Engineer: The target is an ANTAR domain-containing protein from Actinomycetes, possibly a single domain of it: MLLRLDAAQYELQEGPCYDAATDAVHVSAPNLAADSRFLRYAAVAVEAGIRAQAGIRLFDAPKSQGALNLYSLHVGSFEDLGALGQLFAHQSAAVIDYAQEIQNLQEAVRTRTTIGQAVGILMERYKLTDQRAFAFLTRLSQDGNVKLRKLAEDLNATFDKDN

The starting nanobody, numbered sequentially along its chain, is: QVQLVETGGGLVQPGGSLRLSCAASGFTFSDHVFGWARQVPGKGLEWVSYIFDESLTWYQDSVKGRFTISRDNAKSTVYLQMNSLKPEDTAVYYCATRPIDESEPNGPWSWGQGTQVTVSS

This is the structural model for those sequences.
């Protein structure tokens, strides 16, 4: 039954979950039978015994896969969805922010490792201190107008190929 | 008394090849990093490649896969093999060098006089 109601919303292009997925907002219909936004869908859902419905946008997705359906047999359900929807959106945004921060930290570690490898090669081959090798790479990066990580990557790649 | 003399420039058609040579004297060749830079008309100086030794090289992205830098320590000479040449490669090409040691990481480059490369149909 509920899978058919989800399919009906997308077939009709009308309904709380369809609207939530397409309009980037949380949609509440505490009384489906009386809701003028969903006349065609409401007829299908009310016949199946559903009296209230909500759609909660989970993330910034363009279609139905980004929204959650909530169904109720009782008129009046989901009237206070605004506060719950805001809390859920904050949690989703926090998860996205943490994922981005983890990605940024992983890139920083890879950058330090790559530069350290190139520094180590110069230190061993040319008897430089780490500070001198790093300064030399920085100078070549500045002169060549190339990012230090990229210069180090290229040097490391040619070294690995010949060893 | 560092001396660098570039040769091998000239006129070539698009898709052609040239080999530049940089003969070095007046210093210990093996203790130096070398590079090629180019002066494109109406633009600033642009580095093309560095070489520490044959296992430690860098190329600018626009020439990667087309240009190959090499050095021959016995002849005190650095080469730039330029293949698949494009009109955008037209420039004066300069050889440059500097010592590699603990006291000189920020030292100045020494430059040759340059050699003209012209790529046109």
């Amino acid at each position: 039954m509920l899978l058919r109601l989800d399919a009906a919303q997308y077939e009709l292009q009308e309904g709380p979950c369809y609207d939530a997925a397409t309009d980037a907002v949380h949609v509440s219909a505490p009384n489906l039978a009386a809701d003028s936004r969903f006349l065609r869908y409401a007829a299908v859902a009310v016949e199946a015994g559903i009296r209230a419905q909500a759609g909660i946008r989970l993330f910034d997705a363009p279609k139905s896969q980004g929204a959650l359906n909530l169904y109720s047999l009782h008129v009046g359900s989901f009237e206070d969805l605004g506060a719950l929807g805001q809390l859920f959106a904050h949690q989703s945004a926090a998860v996205i922010d943490y994922a981005q921060e983890i990605q940024n930290l992983q890139e920083a570690v890879r950058t330090r490792t790559t530069i350290g490898q190139a520094v180590g090669i110069l230190m061993e081959r040319y008897k430089l201190t780490d500070q001198r090798a790093f300064a030399f790479l920085t100078r070549l990066s500045q002169d060549g107008n190339v990012k230090l990580r990229k210069l180090a990557e290229d040097l490391n790649a040619t070294f690995d190929k010949d060893n | 008394q560092v001396q660098l003399v570039e040769t091998g420039g000239g006129l070539v058609q698009p898709g052609g090849s040239l080999r530049l040579s940089c003969a070095a004297s007046g210093f210990t060749f093996s203790d130096h990093v070398f590079g090629w830079a180019r002066q494109v008309p109406g633009k600033g100086l642009e580095w093309v490649s560095y070489i520490f030794d044959e296992s430690l090289t860098w190329y600018q992205d626009s020439v990667k896969g087309r240009f190959t830098i090499s050095r021959d320590n016995a002849k005190s000479t650095v080469y730039l093999q330029m293949n698949s040449l494009k009109p955008e490669d037209t420039a004066v090409y300069y050889c440059a060098t500097r010592p590699i040691d603990e006291s000189e990481p920020n030292g100045p480059w020494s430059w040759g006089q340059g050699t003209q490369v012209t790529v046109s149909s």

Analyst: All the structures and outcomes here are computed predictions, plausible but untested by measurement.

Engineer: The first candidate is T57I, in the binder's CDR2. How does it do?

Analyst: It scores above the starting design and becomes the incumbent. Threonine and isoleucine both make a backbone hydrogen bond to the target's T158, so the contacts don't explain the gain.

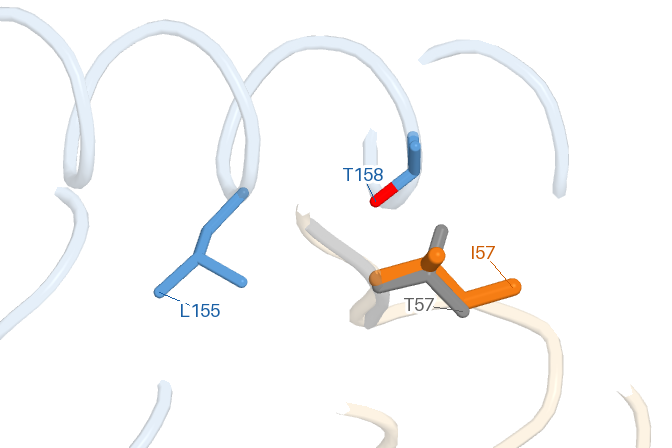
T57I near the target's L155 and T158, with the old side chain gray, the new one orange and target residues blue. Throughout, dashed lines are the polar contacts of just the one model drawn; the text goes by what most predictions agree on, which may be fewer bonds.

Engineer: What about adding R98I, P105W and G107P in CDR3?

Analyst: This scores above the incumbent, and all three carry forward. I98 keeps arginine's contact with the target's F136 without putting a positive charge beside R139. W105 retains proline's contacts with R132 and A135, reaches Q131 and adds a backbone hydrogen bond to R132. P107 preserves glycine's backbone bond to R139. Less repulsion, broader packing and a stiffer loop could each help, but their shares can't be separated.

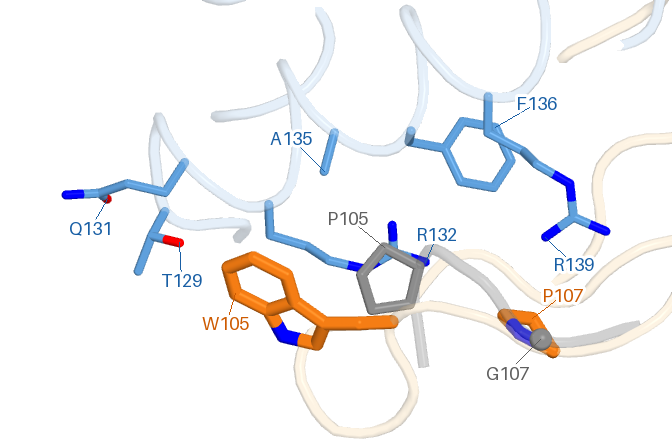
P105W and G107P with the target's T129, Q131, R132, A135, F136 and R139.

Engineer: Staying in CDR3, how do E104L and W109L fare?

Analyst: The pair scores below the incumbent. E104 has a backbone hydrogen bond to the target's R132, whereas L104 finds no lasting partner. W109 rests against L140 and hydrogen-bonds to D143, while leucine, smaller and lacking the ring NH, only grazes R139. Either loss could be responsible.

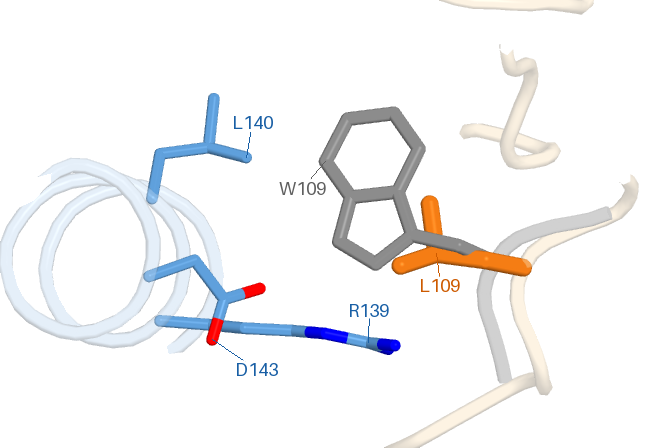
W109L with the target's R139, L140 and D143.

Engineer: Next come S30R in CDR1, Y50F in CDR2 and I100N in CDR3.

Analyst: That candidate scores far below the incumbent, and no reliable pose emerges. In the incumbent, S30 just brushes the target's Y126, Y50 hydrogen-bonds to the backbone of L140 and G144, and I100 lies against Y126, L128 and F136. Losing tyrosine's hydroxyl or putting polar asparagine in a hydrophobic patch might be costly, though neither is isolated here.

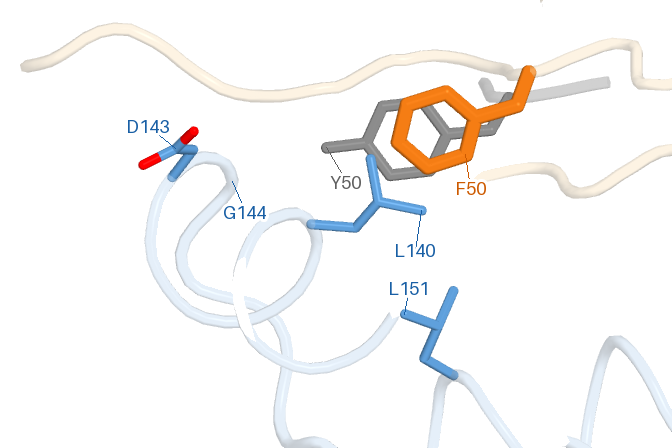
Y50F with the target's L140, D143, G144 and L151.

Engineer: And P99L alone, in CDR3?

Analyst: It scores about level with the incumbent, which stays. Proline and leucine both make only glancing contact with the target's R132 and F136, so the position seems to contribute little directly.

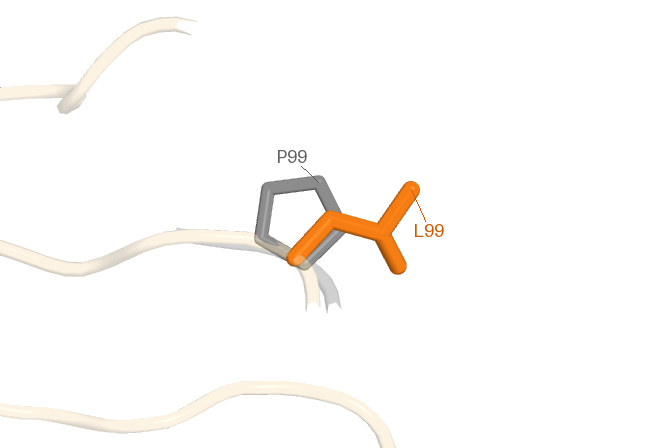
P99L, with no target residue near enough to be drawn.

Engineer: What happens with Y50H?

Analyst: On its own it scores far below the incumbent, and the complex can't be placed with confidence. Y50 leans on the target's L140 while bonding to the backbone there and at G144. Histidine can form hydrogen bonds too, but is probably too short to do both jobs.

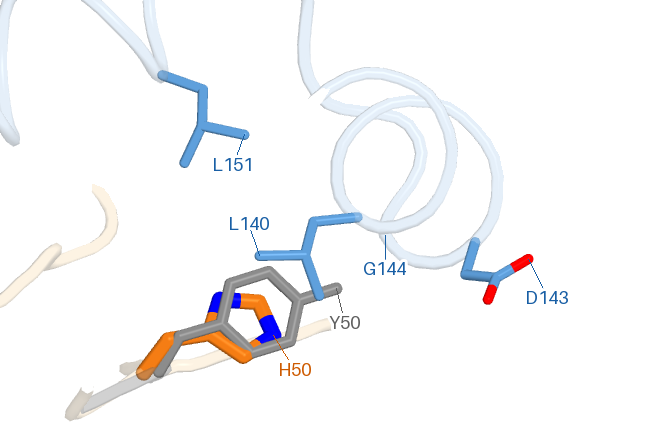
Y50H with the target's L140, D143, G144 and L151.

Engineer: How about D53G, also in CDR2?

Analyst: Its score falls far below the incumbent's. Aspartate's salt bridge to the target's R125 disappears, and glycine offers only a backbone hydrogen bond to Y126. The binder's F52 also loses its packing against Y126, and S55 its backbone bond to F159. The charge pair seems to help seat the loop.

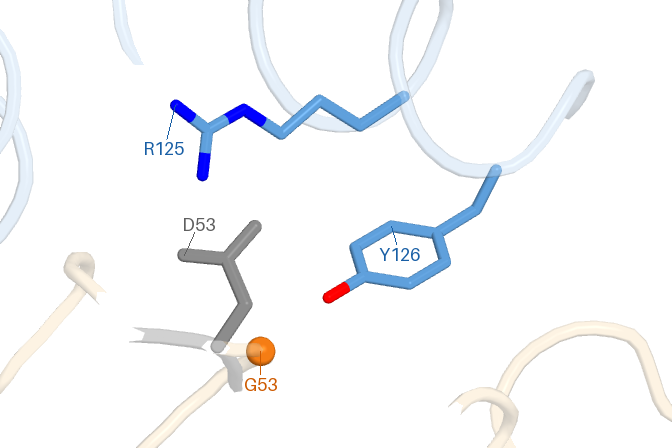
D53G with the target's R125 and Y126.

Engineer: What does N106D do in CDR3?

Analyst: The score is essentially unchanged, so N106 stays. A hydrogen bond to the target's R139 becomes a salt bridge. Perhaps the added attraction only repays the cost of pulling water away from a charge.

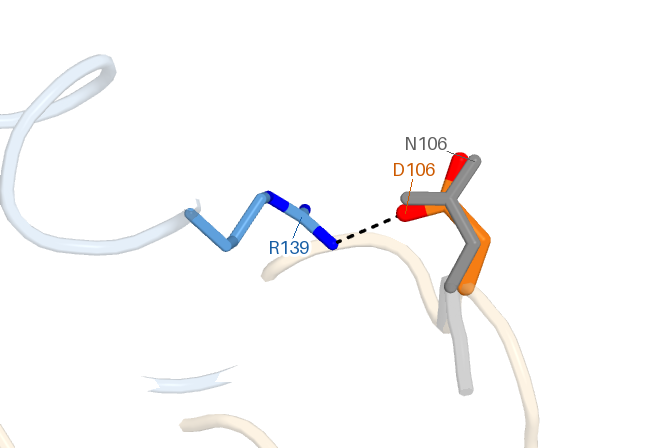
N106D with the target's R139.

Engineer: Now take Y50W, S55P and I100L together.

Analyst: They score below the incumbent. W50 touches the target's L140, G144 and L151 but lacks tyrosine's hydrogen bonds. In CDR2, S55 bonds to R125 and, through its backbone, to T158 and F159. Proline has neither a hydroxyl nor a backbone NH, and keeps only the T158 bond. L100 meets the same residues as isoleucine, so the lost hydrogen bonds are the likelier cause.

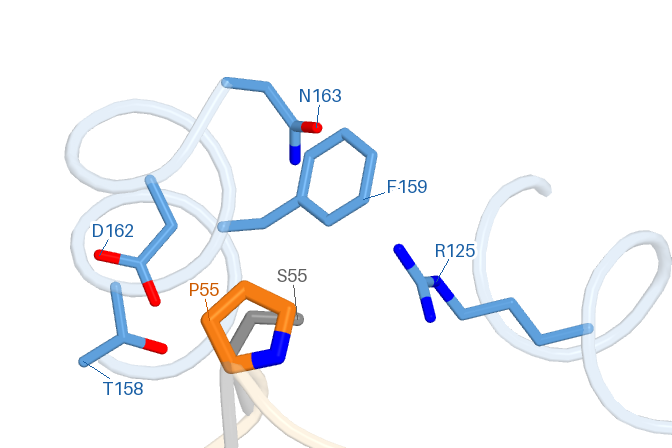
S55P with the target's R125, T158, F159, D162 and N163.

Engineer: And S30W, Y50I and S55M?

Analyst: This combination lands far below the incumbent. W30 makes no persistent contact. I50 still touches the target's L140 but cannot replace tyrosine's hydrogen bonds, and M55 loses all of serine's, keeping just its contact with D162. The binder's L56 also leaves I121 and F159. Hydrophobic bulk appears a poor substitute for these polar links, though the blame can't be divided.

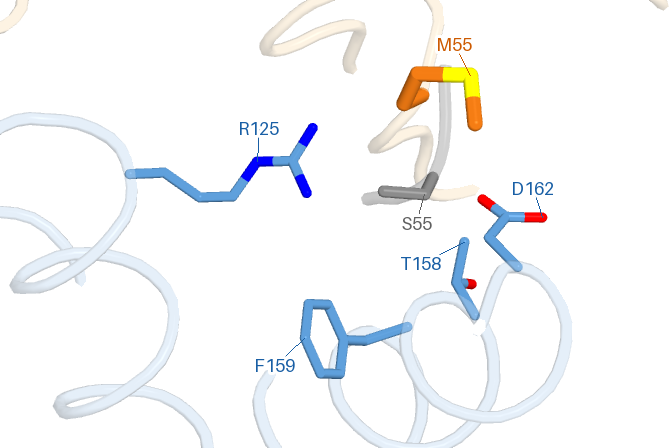
S55M with the target's R125, T158, F159 and D162.

Engineer: What if L56R in CDR2 accompanies I100L?

Analyst: The result scores far below the incumbent, with no dependable pose. L56 ordinarily nestles among the target's I121, L155 and F159. Arginine would bring a charge into that nonpolar patch, near the positive R125. That makes it a stronger suspect than the conservative I100L, without proving the case.

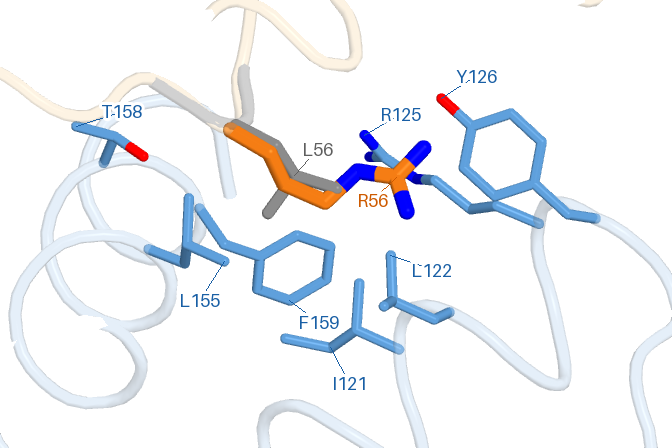
L56R laid onto the earlier design's pose, with the target's I121, L122, R125, Y126, L155, T158 and F159.

Engineer: Back at position 53, how does D53L compare?

Analyst: It scores far below the incumbent. Leucine lies against the target's R125 and Y126, but the salt bridge is gone, as is the bond from the binder's S55 to R125. Since both removing the side chain and making it hydrophobic cost heavily, the carboxylate is probably what matters.

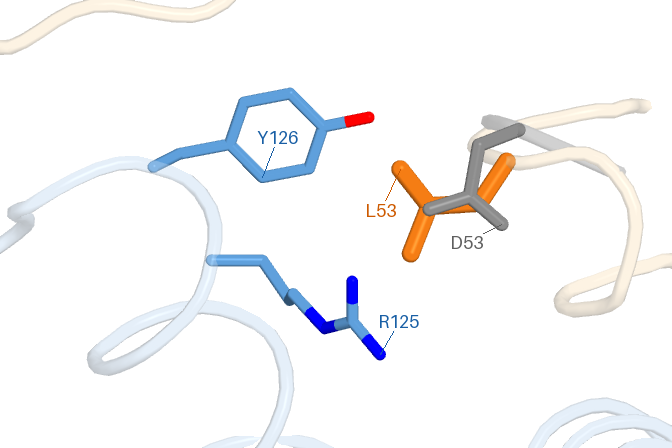
D53L with the target's R125 and Y126.

Engineer: Next is S55G with L56D.

Analyst: Those two score far below the incumbent and leave the pose uncertain. Glycine removes the hydroxyl that bonds to the target's R125, and aspartate would put a charge where leucine meets I121, L155 and F159. Charges of both signs at position 56 now accompany large drops, although each comes with another mutation.

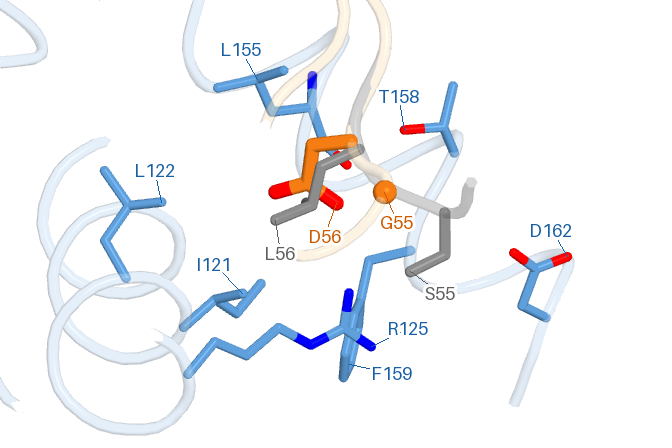
L56D and S55G laid onto the earlier design's pose, with the target's I121, L122, R125, L155, T158, F159 and D162.

Engineer: What about L56V by itself?

Analyst: Valine scores below the incumbent. It keeps the contacts with the target's L155 and F159 but no longer reaches I121. This suggests the patch needs leucine's length as well as its hydrophobicity.

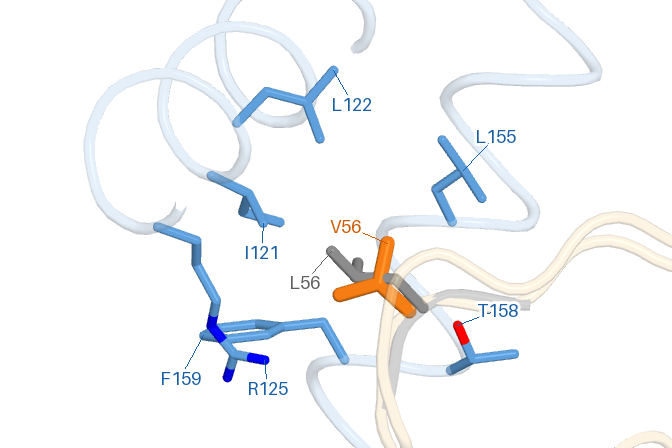
L56V with the target's I121, L122, R125, L155, T158 and F159.

Engineer: And S55G paired with I57F?

Analyst: That also comes in below the incumbent. G55 gives up serine's hydrogen bonds and merely skims the target's R125, T158, F159 and D162. F57 leans against T158 but loses isoleucine's backbone bond to it. The binder's D61 also comes near the like-charged D154. A looser CDR2 is a plausible explanation, and either mutation could contribute.

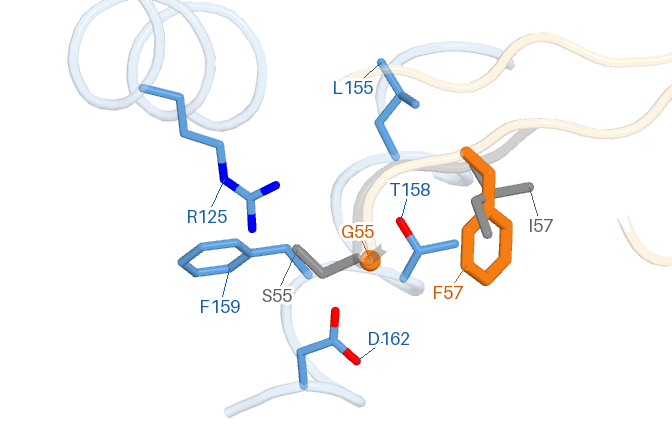
S55G and I57F with the target's R125, L155, T158, F159 and D162.

Engineer: How does E54N in CDR2 do alongside P99L?

Analyst: Together they score above the incumbent and replace it. Position 54 only brushes the target's D162 before and after, and position 99 remains marginal. Elsewhere, the binder's framework D61 gains a salt bridge to K150, while L56 loses touch with F159. Since P99L alone makes no clear difference, E54N or the pairing probably accounts for the gain, perhaps by removing a negative charge near D162.

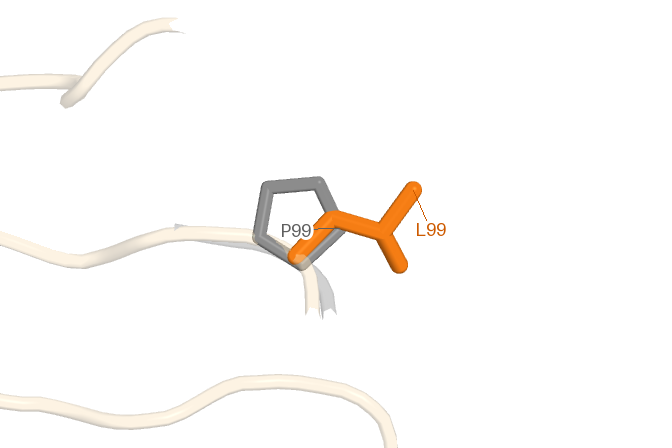
P99L, shown without target residues because none lies close enough.

Engineer: From there, what about N54L and W58Y in CDR2, plus W109R?

Analyst: The trio scores far below the new incumbent, with no trustworthy pose. N54 has little contact to lose. W58, however, covers the target's V146, L151 and D154, and tyrosine offers a smaller ring. Arginine at 109 might pair with D143, but would replace the aromatic surface against L140 and bring a positive charge near R139. Either tryptophan's loss could matter.

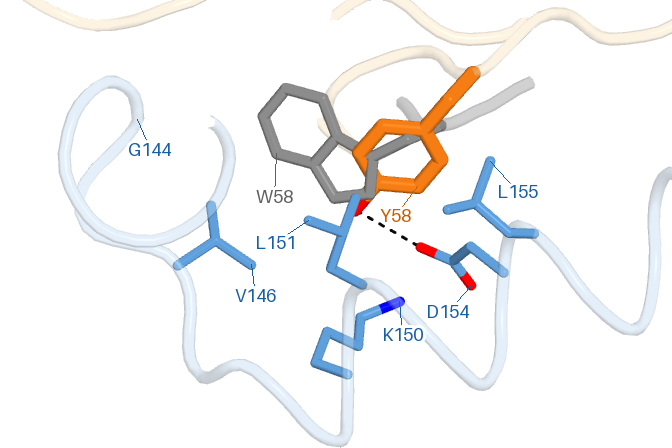
W58Y with the target's G144, V146, K150, L151, D154 and L155.

Engineer: And F52L with I57V, both in CDR2?

Analyst: They score below the incumbent. F52 spans the target's L122, Y126, F136, L140 and L155, while leucine reaches only L122 and Y126. V57 keeps the backbone bond to T158. The binder also loses the links from S55 to R125 and from D61 to K150. An underfilled hydrophobic pocket at position 52 is the likelier cause, though it isn't isolated.

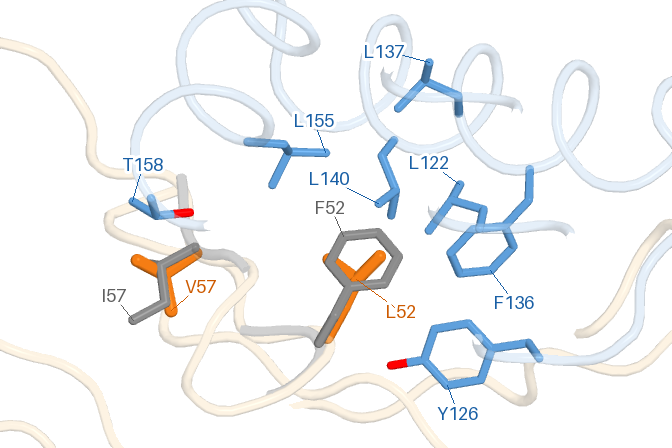
F52L and I57V with the target's L122, Y126, F136, L137, L140, L155 and T158.

Engineer: Which design is best overall?

Analyst: The one carrying E54N, T57I, R98I, P99L, P105W and G107P. It scores far above the start, and its predicted interface is confident: QVQLVETGGGLVQPGGSLRLSCAASGFTFSDHVFGWARQVPGKGLEWVSYIFDNSLIWYQDSVKGRFTISRDNAKSTVYLQMNSLKPEDTAVYYCATILIDESEWNPPWSWGQGTQVTVSS

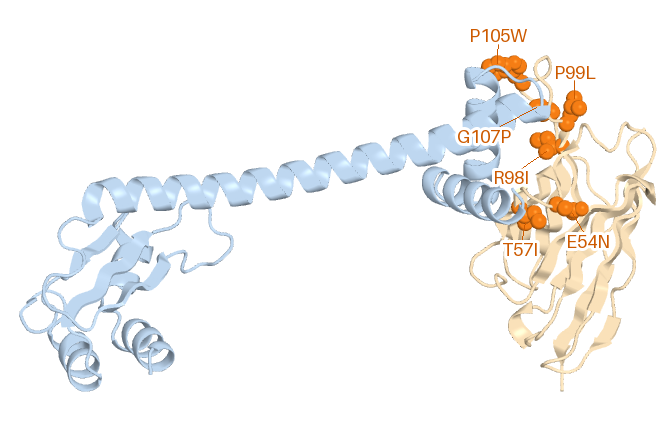
The final complex, with the target pale blue, the binder pale orange and side chains that differ from the start as orange spheres.

Engineer: So what does this target want from a binder?

Analyst: The predictions favor a CDR2 that combines hydrophobic fit with well-placed polar groups on a largely helical surface. Single mutations support tyrosine at 50 for the target backbone at L140 and G144, aspartate at 53 for R125, leucine at 56 to reach I121, and isoleucine over threonine at 57. Contacts and combined mutations point to phenylalanine at 52 for the hydrophobic pocket, serine at 55 for bonds to R125, T158 and F159, and tryptophan at 58 over V146 and L151.

In CDR3, they favor nonpolar side chains at 98 and 100 against the target's F136, tryptophan at 105 along Q131, R132 and A135, proline at 107, and tryptophan at 109 for L140 and D143, though none is isolated. Positions 99 and 106 tolerate the substitutions tried.

The predictions argue against charging or shortening position 56, shrinking the aromatic side chains, trading the polar links at 50, 53 and 55 for hydrophobic bulk and, more tentatively, placing like charges near the target's R139 or D162.